# Edits to a minibinder against a SUKH-4 immunity protein

The target was the SUKH-4 immunity protein of a toxin-antitoxin system from Bacillales.

Target sequence: MTIDKPAFRIRDVQEILLPFANVQMPLSRYMRNKLSTVPLDIIRLVEVLQMLAGQEIAAEMVFEDDKGDNLYGEDEYLKNNYVQIAANGQGDAWLMNRMDGKLSFFDHSLTEPKATPLFIDFWQFLQLADLIHQYEEWADRLENFAESDLPGQLEDCLRMLHPDLPENYPFAFV

Starting binder sequence: MDFDDDDFYDRFMDRFGRDGDRFLRWLVKKAARRGFDYEDVRAGFLKRFPDVDEDDEDLFREVYDYVRELVRREYGRR

Predicted complex (target, then binder):
């Protein structure tokens, strides 16, 4: 354990993507079409999503690939206004708003088709996923993580991404 | 505890497919990091697969046993 280093660090996107640089899967034509309206650098966005296709940054954030089922069972409003970019194993989804590029969370078990806003863009979403990965590494090493000051330090990093993110982030760390 | 994990996994995959595999992988990680009991598994399973019979105690018990064994084997928990 390195006592002199901060427990959590918001890493640059380029650093986060380094382990994925040698793998790419093409995105489906459907997904490319949905992404075409997003107000981001579409060439870079598609490149990064192809690097991440089917990959896990954190357990809650497994990125969609060309064989995903993200097109089925969704409400027409959600399908028209969002693109699903990642999911967890429980079937909850991370959605990108096609109009502003901001991320939302969708709990598939709710009866109403409502996405909870996270207020961050795709690049910040990668930083969020990386912070959760750092949490996972701490949680795997420490039996008393919940009783330490580490959950508070993680929450502070989430707040640095956006002040309302900690309240709307859907999972607990304790 | 010696296990029929491969037999359970094969039967589980036949029934639940890729979505089942994703659920099990996710659940093992959550269980290892935060602890879990039978009711956590039952509630989480029914949330993911709401069409499953809520009274299928044998299924939920098998899932719980499988997850507990993988946590023990891969994360050193008992």
């Amino acid at each position: 354990m390195t006592i002199d280093k901060p427990a959590f660090r918001i890493r640059d996107v380029q650093e986060i993507l380094l382990p994925f640089a040698n793998v790419q899967m093409p995105l489906s034509r459907y997904m490319r079409n949905k992404l075409s309206t997003v107000p981001l650098d579409i060439i870079r966005l598609v490149e990064v999503l192809q690097m991440l296709a089917g990959q896990e940054i954190a357990a809650e954030m497994v990125f969609e690939d060309d064989k995903g089922d993200n097109l089925y069972g969704e409400d027409e409003y959600l399908k028209n206004n969002y693109v699903q970019i990642a999911a967890n194993g429980q079937g909850d989804a991370w959605l990108m708003n096609r109009m502003d590029g901001k991320l939302s969370f969708f709990d598939h078990s709710l009866t109403e088709p409502k996405a909870t806003p996270l207020f961050i863009d795709f690049w910040q979403f990668l930083q969020l996923a990386d912070l959760i990965h750092q949490y996972e590494e701490w949680a795997d090493r420490l039996e008393n993580f919940a009783e330490s000051d580490l959950p508070g330090q993680l929450e502070d990093c989430l707040r640095m991404l956006h002040p309302d993110l900690p309240e709307n982030y859907p999972f607990a760390f304790v | 505890m010696d296990f029929d994990d491969d037999d359970f996994y094969d039967r589980f995959m036949d029934r639940f497919g890729r979505d089942g595999d994703r659920f099990l992988r996710w659940l093992v990680k959550k269980a290892a990091r935060r602890g879990f009991d039978y009711e956590d598994v039952r509630a989480g399973f029914l949330k993911r697969f709401p069409d499953v019979d809520e009274d299928d105690e044998d299924l939920f018990r098998e899932v719980y046993d499988y997850v507990r064994e993988l946590v023990r084997r891969e994360y050193g928990r008992r």

All structures and binding effects reported here were computed, not measured.

## W26N/Y75H

The predicted effect of W26N/Y75H on binding was strongly negative. In binder helix 2, W26 had rested against target N88, G89 and Q90 and hydrogen-bonded to E60. The smaller N26 touched Q90 and hydrogen-bonded to target D92, but lost the other partners. In helix 4, H75 gave up the tyrosine's contact with target D140, and the binder adopted a different pose. Loss of aromatic surface was a plausible cause, though the edits could not be judged separately. The starting design remained the incumbent.

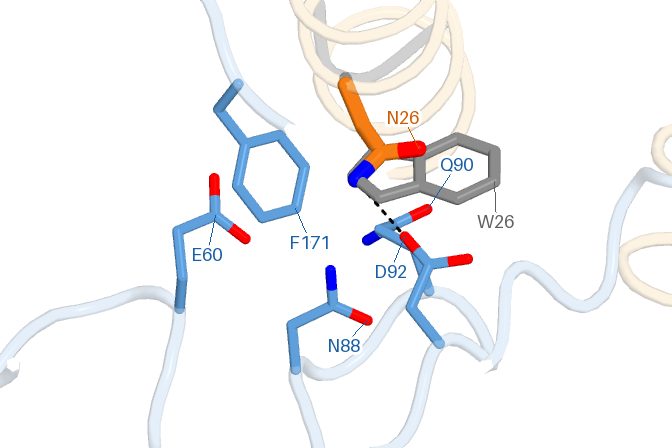
W26N with target E60, N88, Q90, D92 and F171, the old binder overlaid on the new pose (old side chain gray, new orange, target residues blue). Here and below, any dashes link polar atoms that lie close in one sampled model; the text counts only contacts that most of the models share.

## K47R/Y75W

The K47R/Y75W mutant was predicted to bind better than the incumbent. In binder helix 3, K47 had formed salt bridges with target D92 and D107 and lain against Q90, H108 and S109, its backbone hydrogen-bonding to H108. R47 kept the salt bridges and packing while hydrogen-bonding to Q90, H108 and S109, as suits a broad guanidinium group rich in donors.

In helix 4, W75 preserved the contact with target D140 and added a hydrogen bond to it. Nearby, binder R77 gained hydrogen bonds to the target backbone at A139 and D140 and a contact with E143, while binder F23 lost touch with target G89. The richer polar network probably explained the gain, and both edits were carried forward.

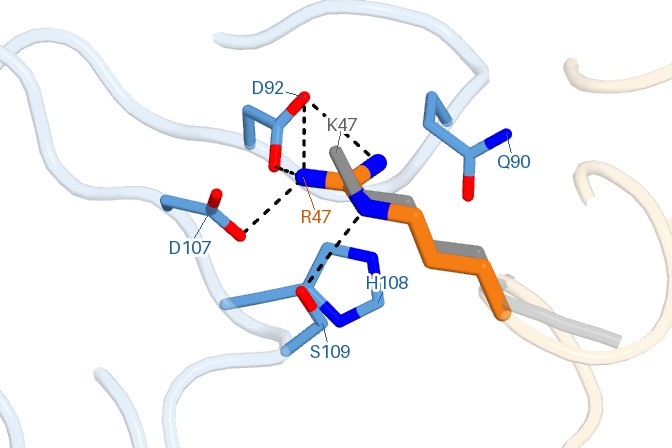
K47R with target Q90, D92, D107, H108 and S109.

## G44H

Introduced into the incumbent, G44H boosted predicted binding. G44, in binder helix 3, had hydrogen-bonded to target Q90 through its backbone. Histidine retained that bond and added another from its side chain. Reaching Q90 with a polar ring, where glycine offered no side chain, may have improved the fit. This mutant became the incumbent.

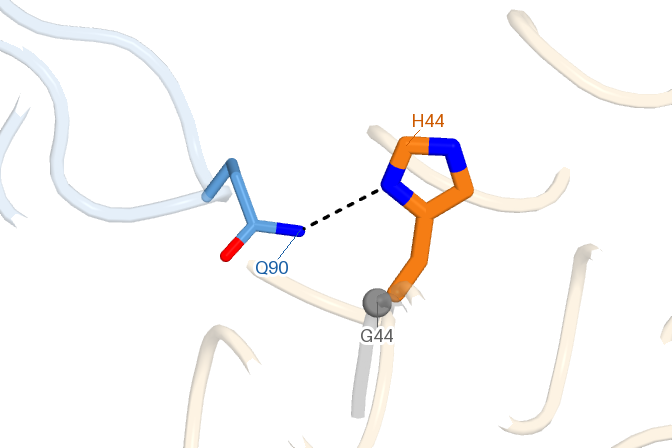
G44H with target Q90.

## D5P

The D5P edit was computed to be roughly neutral for binding. Neither aspartate nor proline made lasting contact with the target from this position in binder helix 1. Proline usually disrupts helices, but may have been tolerated so near the start of the chain. The edit was not kept.

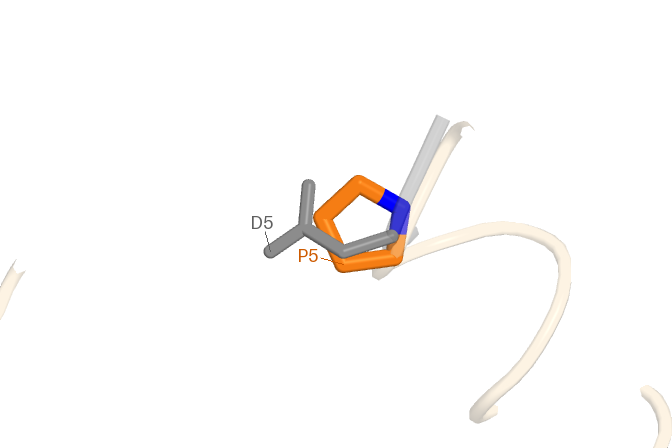
D5P, with no target residue close enough to be drawn.

## M13A

The modelled effect of M13A on binding was negligible. M13, also in binder helix 1, had no persistent partner on the target, and alanine found none. Trimming this side chain apparently removed nothing the interface needed, and the incumbent stood.

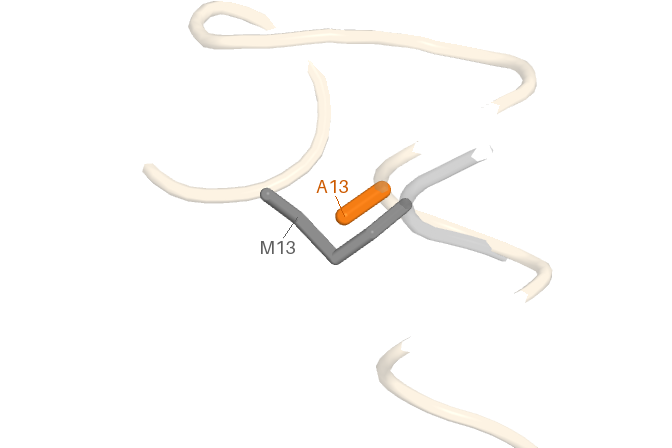
M13A, with no target residue within drawing range.

## R18N/R33H

The R18N/R33H mutant was expected to bind less well than the incumbent. Both edits lay in binder helix 2. N18 lost the arginine's salt bridge with target D65. H33 still leaned against target E136 and A139, but the salt bridges to E136 and D140 gave way to a hydrogen bond with D140. Binder R77 gained a salt bridge with target E143, amid other shifts. Removing positive charges that faced acidic residues was the likely cost, although neither edit was isolated. Both were dropped.

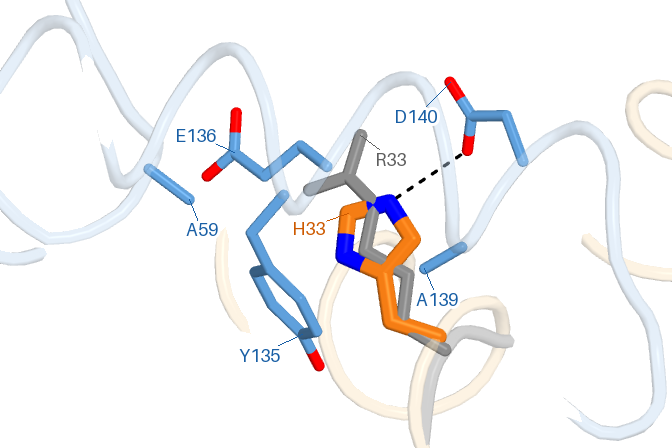
R33H with target A59, Y135, E136, A139 and D140.

## F23N/R77N

Swapped into the incumbent, F23N/R77N severely impaired predicted binding. F23, in binder helix 2, had lain against target Q90, while R77, in the binder's C-terminal loop, had engaged target E143 and the backbone of A139 and D140. The mutant could not be placed reliably on the target, so its contacts were unknown. Asparagine has neither the ring of phenylalanine nor the reach and charge of arginine, and either loss could have mattered. The incumbent was retained.

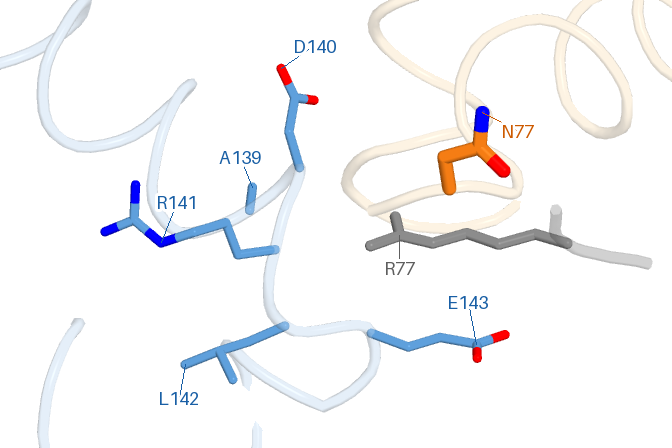
R77N overlaid on the earlier design's pose, with target A139, D140, R141, L142 and E143.

## R18N/R77M

The computed verdict on R18N/R77M was strongly destabilizing for binding. N18 again lost the salt bridge to target D65. M77, whose side chain cannot donate hydrogen bonds, kept none of the arginine's contacts with target A139, D140 and E143. Binder W75 also lost its packing against target D140, although binder R78 picked up a hydrogen bond to that residue's backbone. Weakening separate parts of the interface at once may have accounted for the size of the drop. Neither edit was kept.

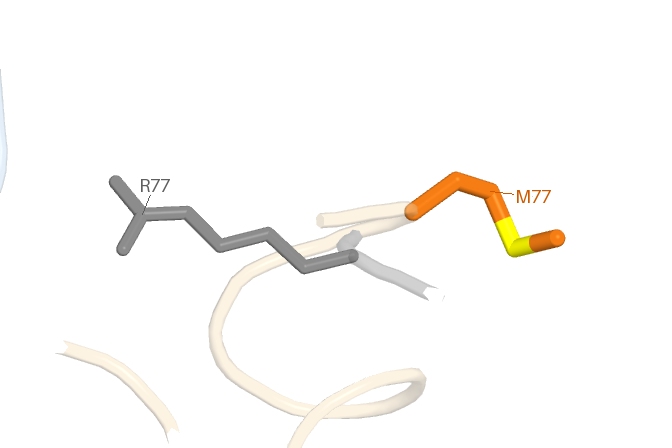
R77M, the old binder overlaid on the new pose, with no target residue near enough to show.

## F36W

The predicted effect of F36W on binding was about neutral. Neither aromatic residue engaged the target consistently from this binder loop. The side-chain hydrogen bond from binder H44 to target Q90 disappeared without evident cost, suggesting that this bond alone did not explain the benefit of histidine. The incumbent was unchanged.

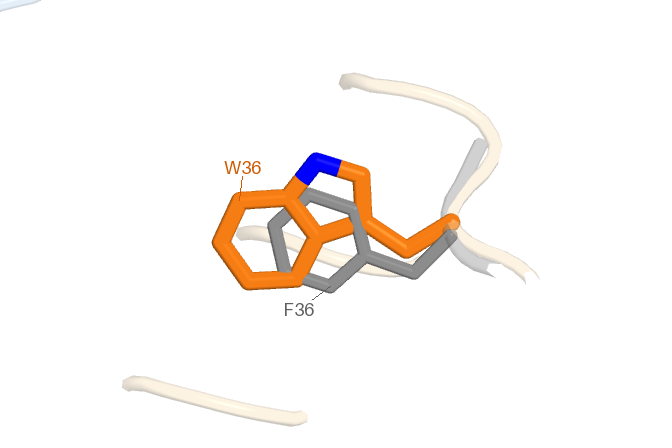
F36W, with no target residue close enough to be drawn.

## D7E

The D7E mutant was modelled as binding about as well as the incumbent. The edit lengthened an acidic side chain in binder helix 1 while preserving its charge, and neither version held a contact with the target. It was not carried forward.

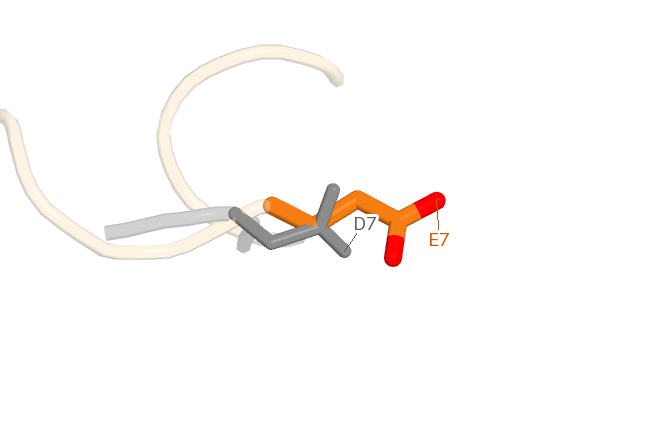
D7E, with no target residue within drawing range.

## R34Q/R48M

Placed in the incumbent, R34Q/R48M greatly weakened predicted binding. R34, in binder helix 2, had touched target A172 and hydrogen-bonded to the backbone of V174. R48, in helix 3, had hydrogen-bonded to the backbone of target G89 and held Q90 through packing and its own backbone. No dependable binding arrangement emerged for the mutant. Glutamine is shorter than arginine and methionine lacks side-chain donors, so lost bonds to the target backbone, or lost positive charge, were possible causes. The pair was discarded, with each edit's share unresolved.

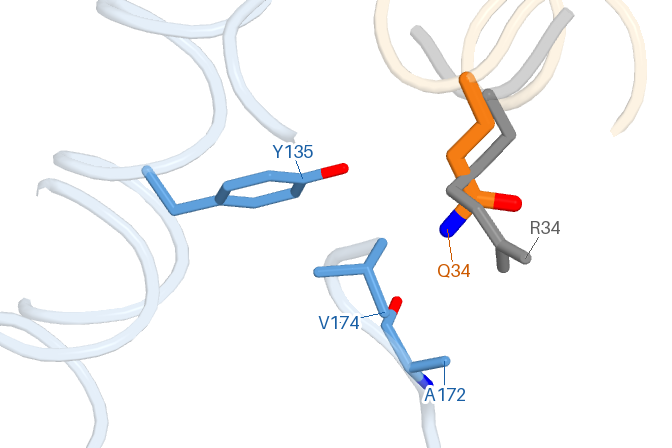
R34Q overlaid on the earlier design's pose, with target Y135, A172 and V174.

## R15E

The R15E edit was predicted to be essentially neutral for binding. This position in binder helix 1 had no stable target contact before or after the charge reversal. Binder D19 came near the similarly charged target D69, with no apparent penalty. Where an arginine sat therefore seemed to matter more than the binder's net charge. The incumbent stood.

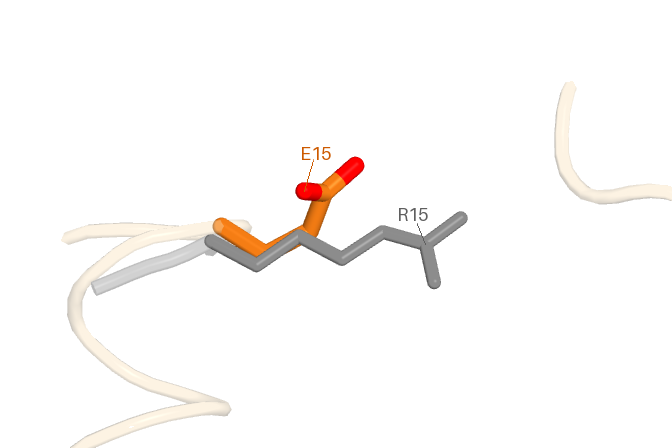
R15E, with no target residue near enough to show.

## R47I/R77G

The computed effect of R47I/R77G on binding was sharply negative. In binder helix 3, I47 touched only target H108, forfeiting the salt bridges with D92 and D107 and the hydrogen bonds to Q90, H108 and S109. G77 kept none of the terminal arginine's contacts. Binder R34 also lost its hydrogen bond to target V174, and binder R48 its backbone bond to target Q90. A hydrophobic side chain probably suited the acidic site poorly, but its cost could not be separated from that of the glycine. Both edits were dropped.

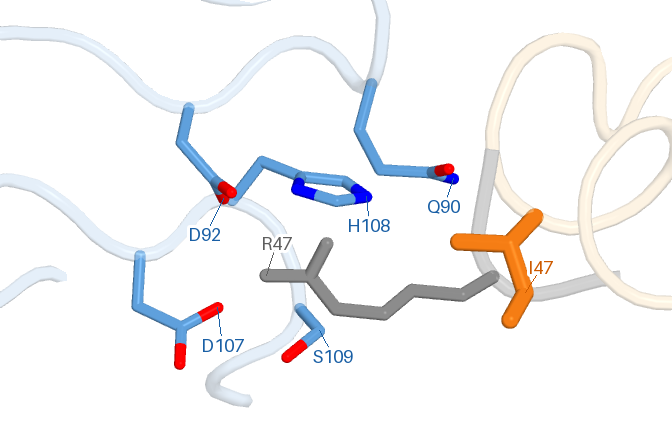
R47I with target Q90, D92, D107, H108 and S109.

## W75Y

The W75Y mutant was predicted to bind more weakly than the incumbent. Restoring the original tyrosine in binder helix 4 preserved packing against target D140 but removed the hydrogen bond. Binder R77 also lost its bond to the target backbone at D140 and its contact with E143. This reversion isolated a benefit of tryptophan, whose indole may have both engaged D140 and helped position the neighbouring loop. W75 was retained.

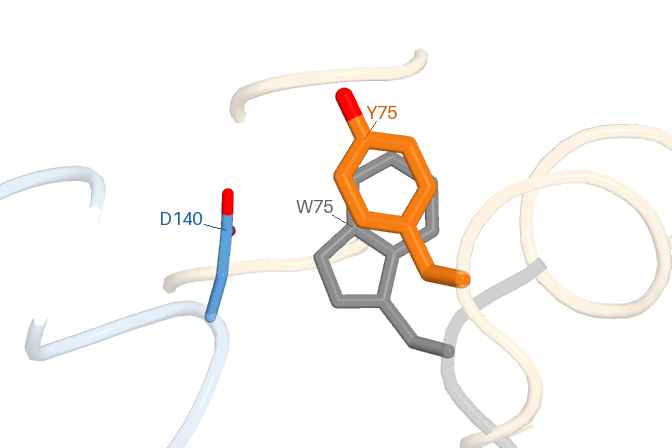
W75Y with target D140.

## R77I

Substituted into the incumbent, R77I impaired modelled binding. In the binder's terminal loop, isoleucine only grazed target E143 and lost the hydrogen bonds to the backbone of A139 and D140. Binder R78 gained a bond to the target backbone at A139, apparently too little to compensate. As with the asparagine, methionine and glycine mutants, the result was consistent with a preference for a long, charged donor here. The edit was not kept.

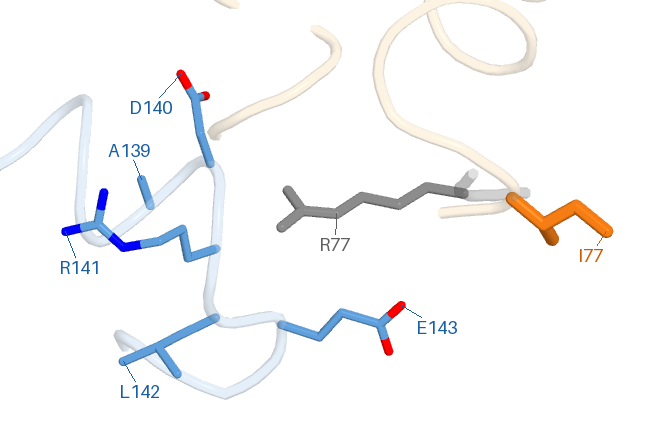
R77I with target A139, D140, R141, L142 and E143.

## K47R/Y75W/G44H and the target's preferences

The best design carried K47R, Y75W and G44H. It was predicted to bind far better than the starting design, with a confidently modelled interface.

Final binder sequence: MDFDDDDFYDRFMDRFGRDGDRFLRWLVKKAARRGFDYEDVRAHFLRRFPDVDEDDEDLFREVYDYVRELVRREWGRR

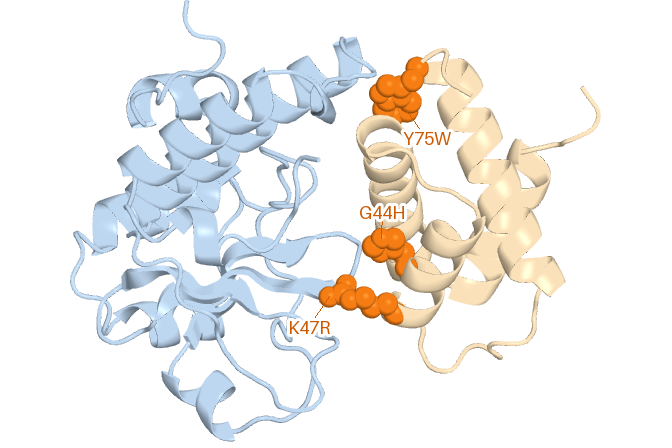
The final complex, with the target pale blue, the binder pale orange and the side chains that differ from the start as orange spheres.

The predictions favored long, positively charged side chains facing the target's acidic residues and accessible backbone. Binder R47 paired with target D92 and D107, R33 with E136 and D140, R18 with D65, K29 with E56, and K30 with E60. Binder R34, R48 and R77 hydrogen-bonded to the target backbone. Among these, only R77 was tested alone, and K29 and K30 were never edited.

The predictions also favored rings able to form hydrogen bonds: binder H44 at target Q90 and binder W75 at target D140, each supported by a single edit. Binder W26 and F23 supplied aromatic surface around target Q90, though the evidence for them came from paired edits. Changes in helix 1 and at binder position 36 made little difference. For predicted affinity, the changes to avoid were shrinking the interface aromatics and replacing interface arginines with shorter or uncharged residues.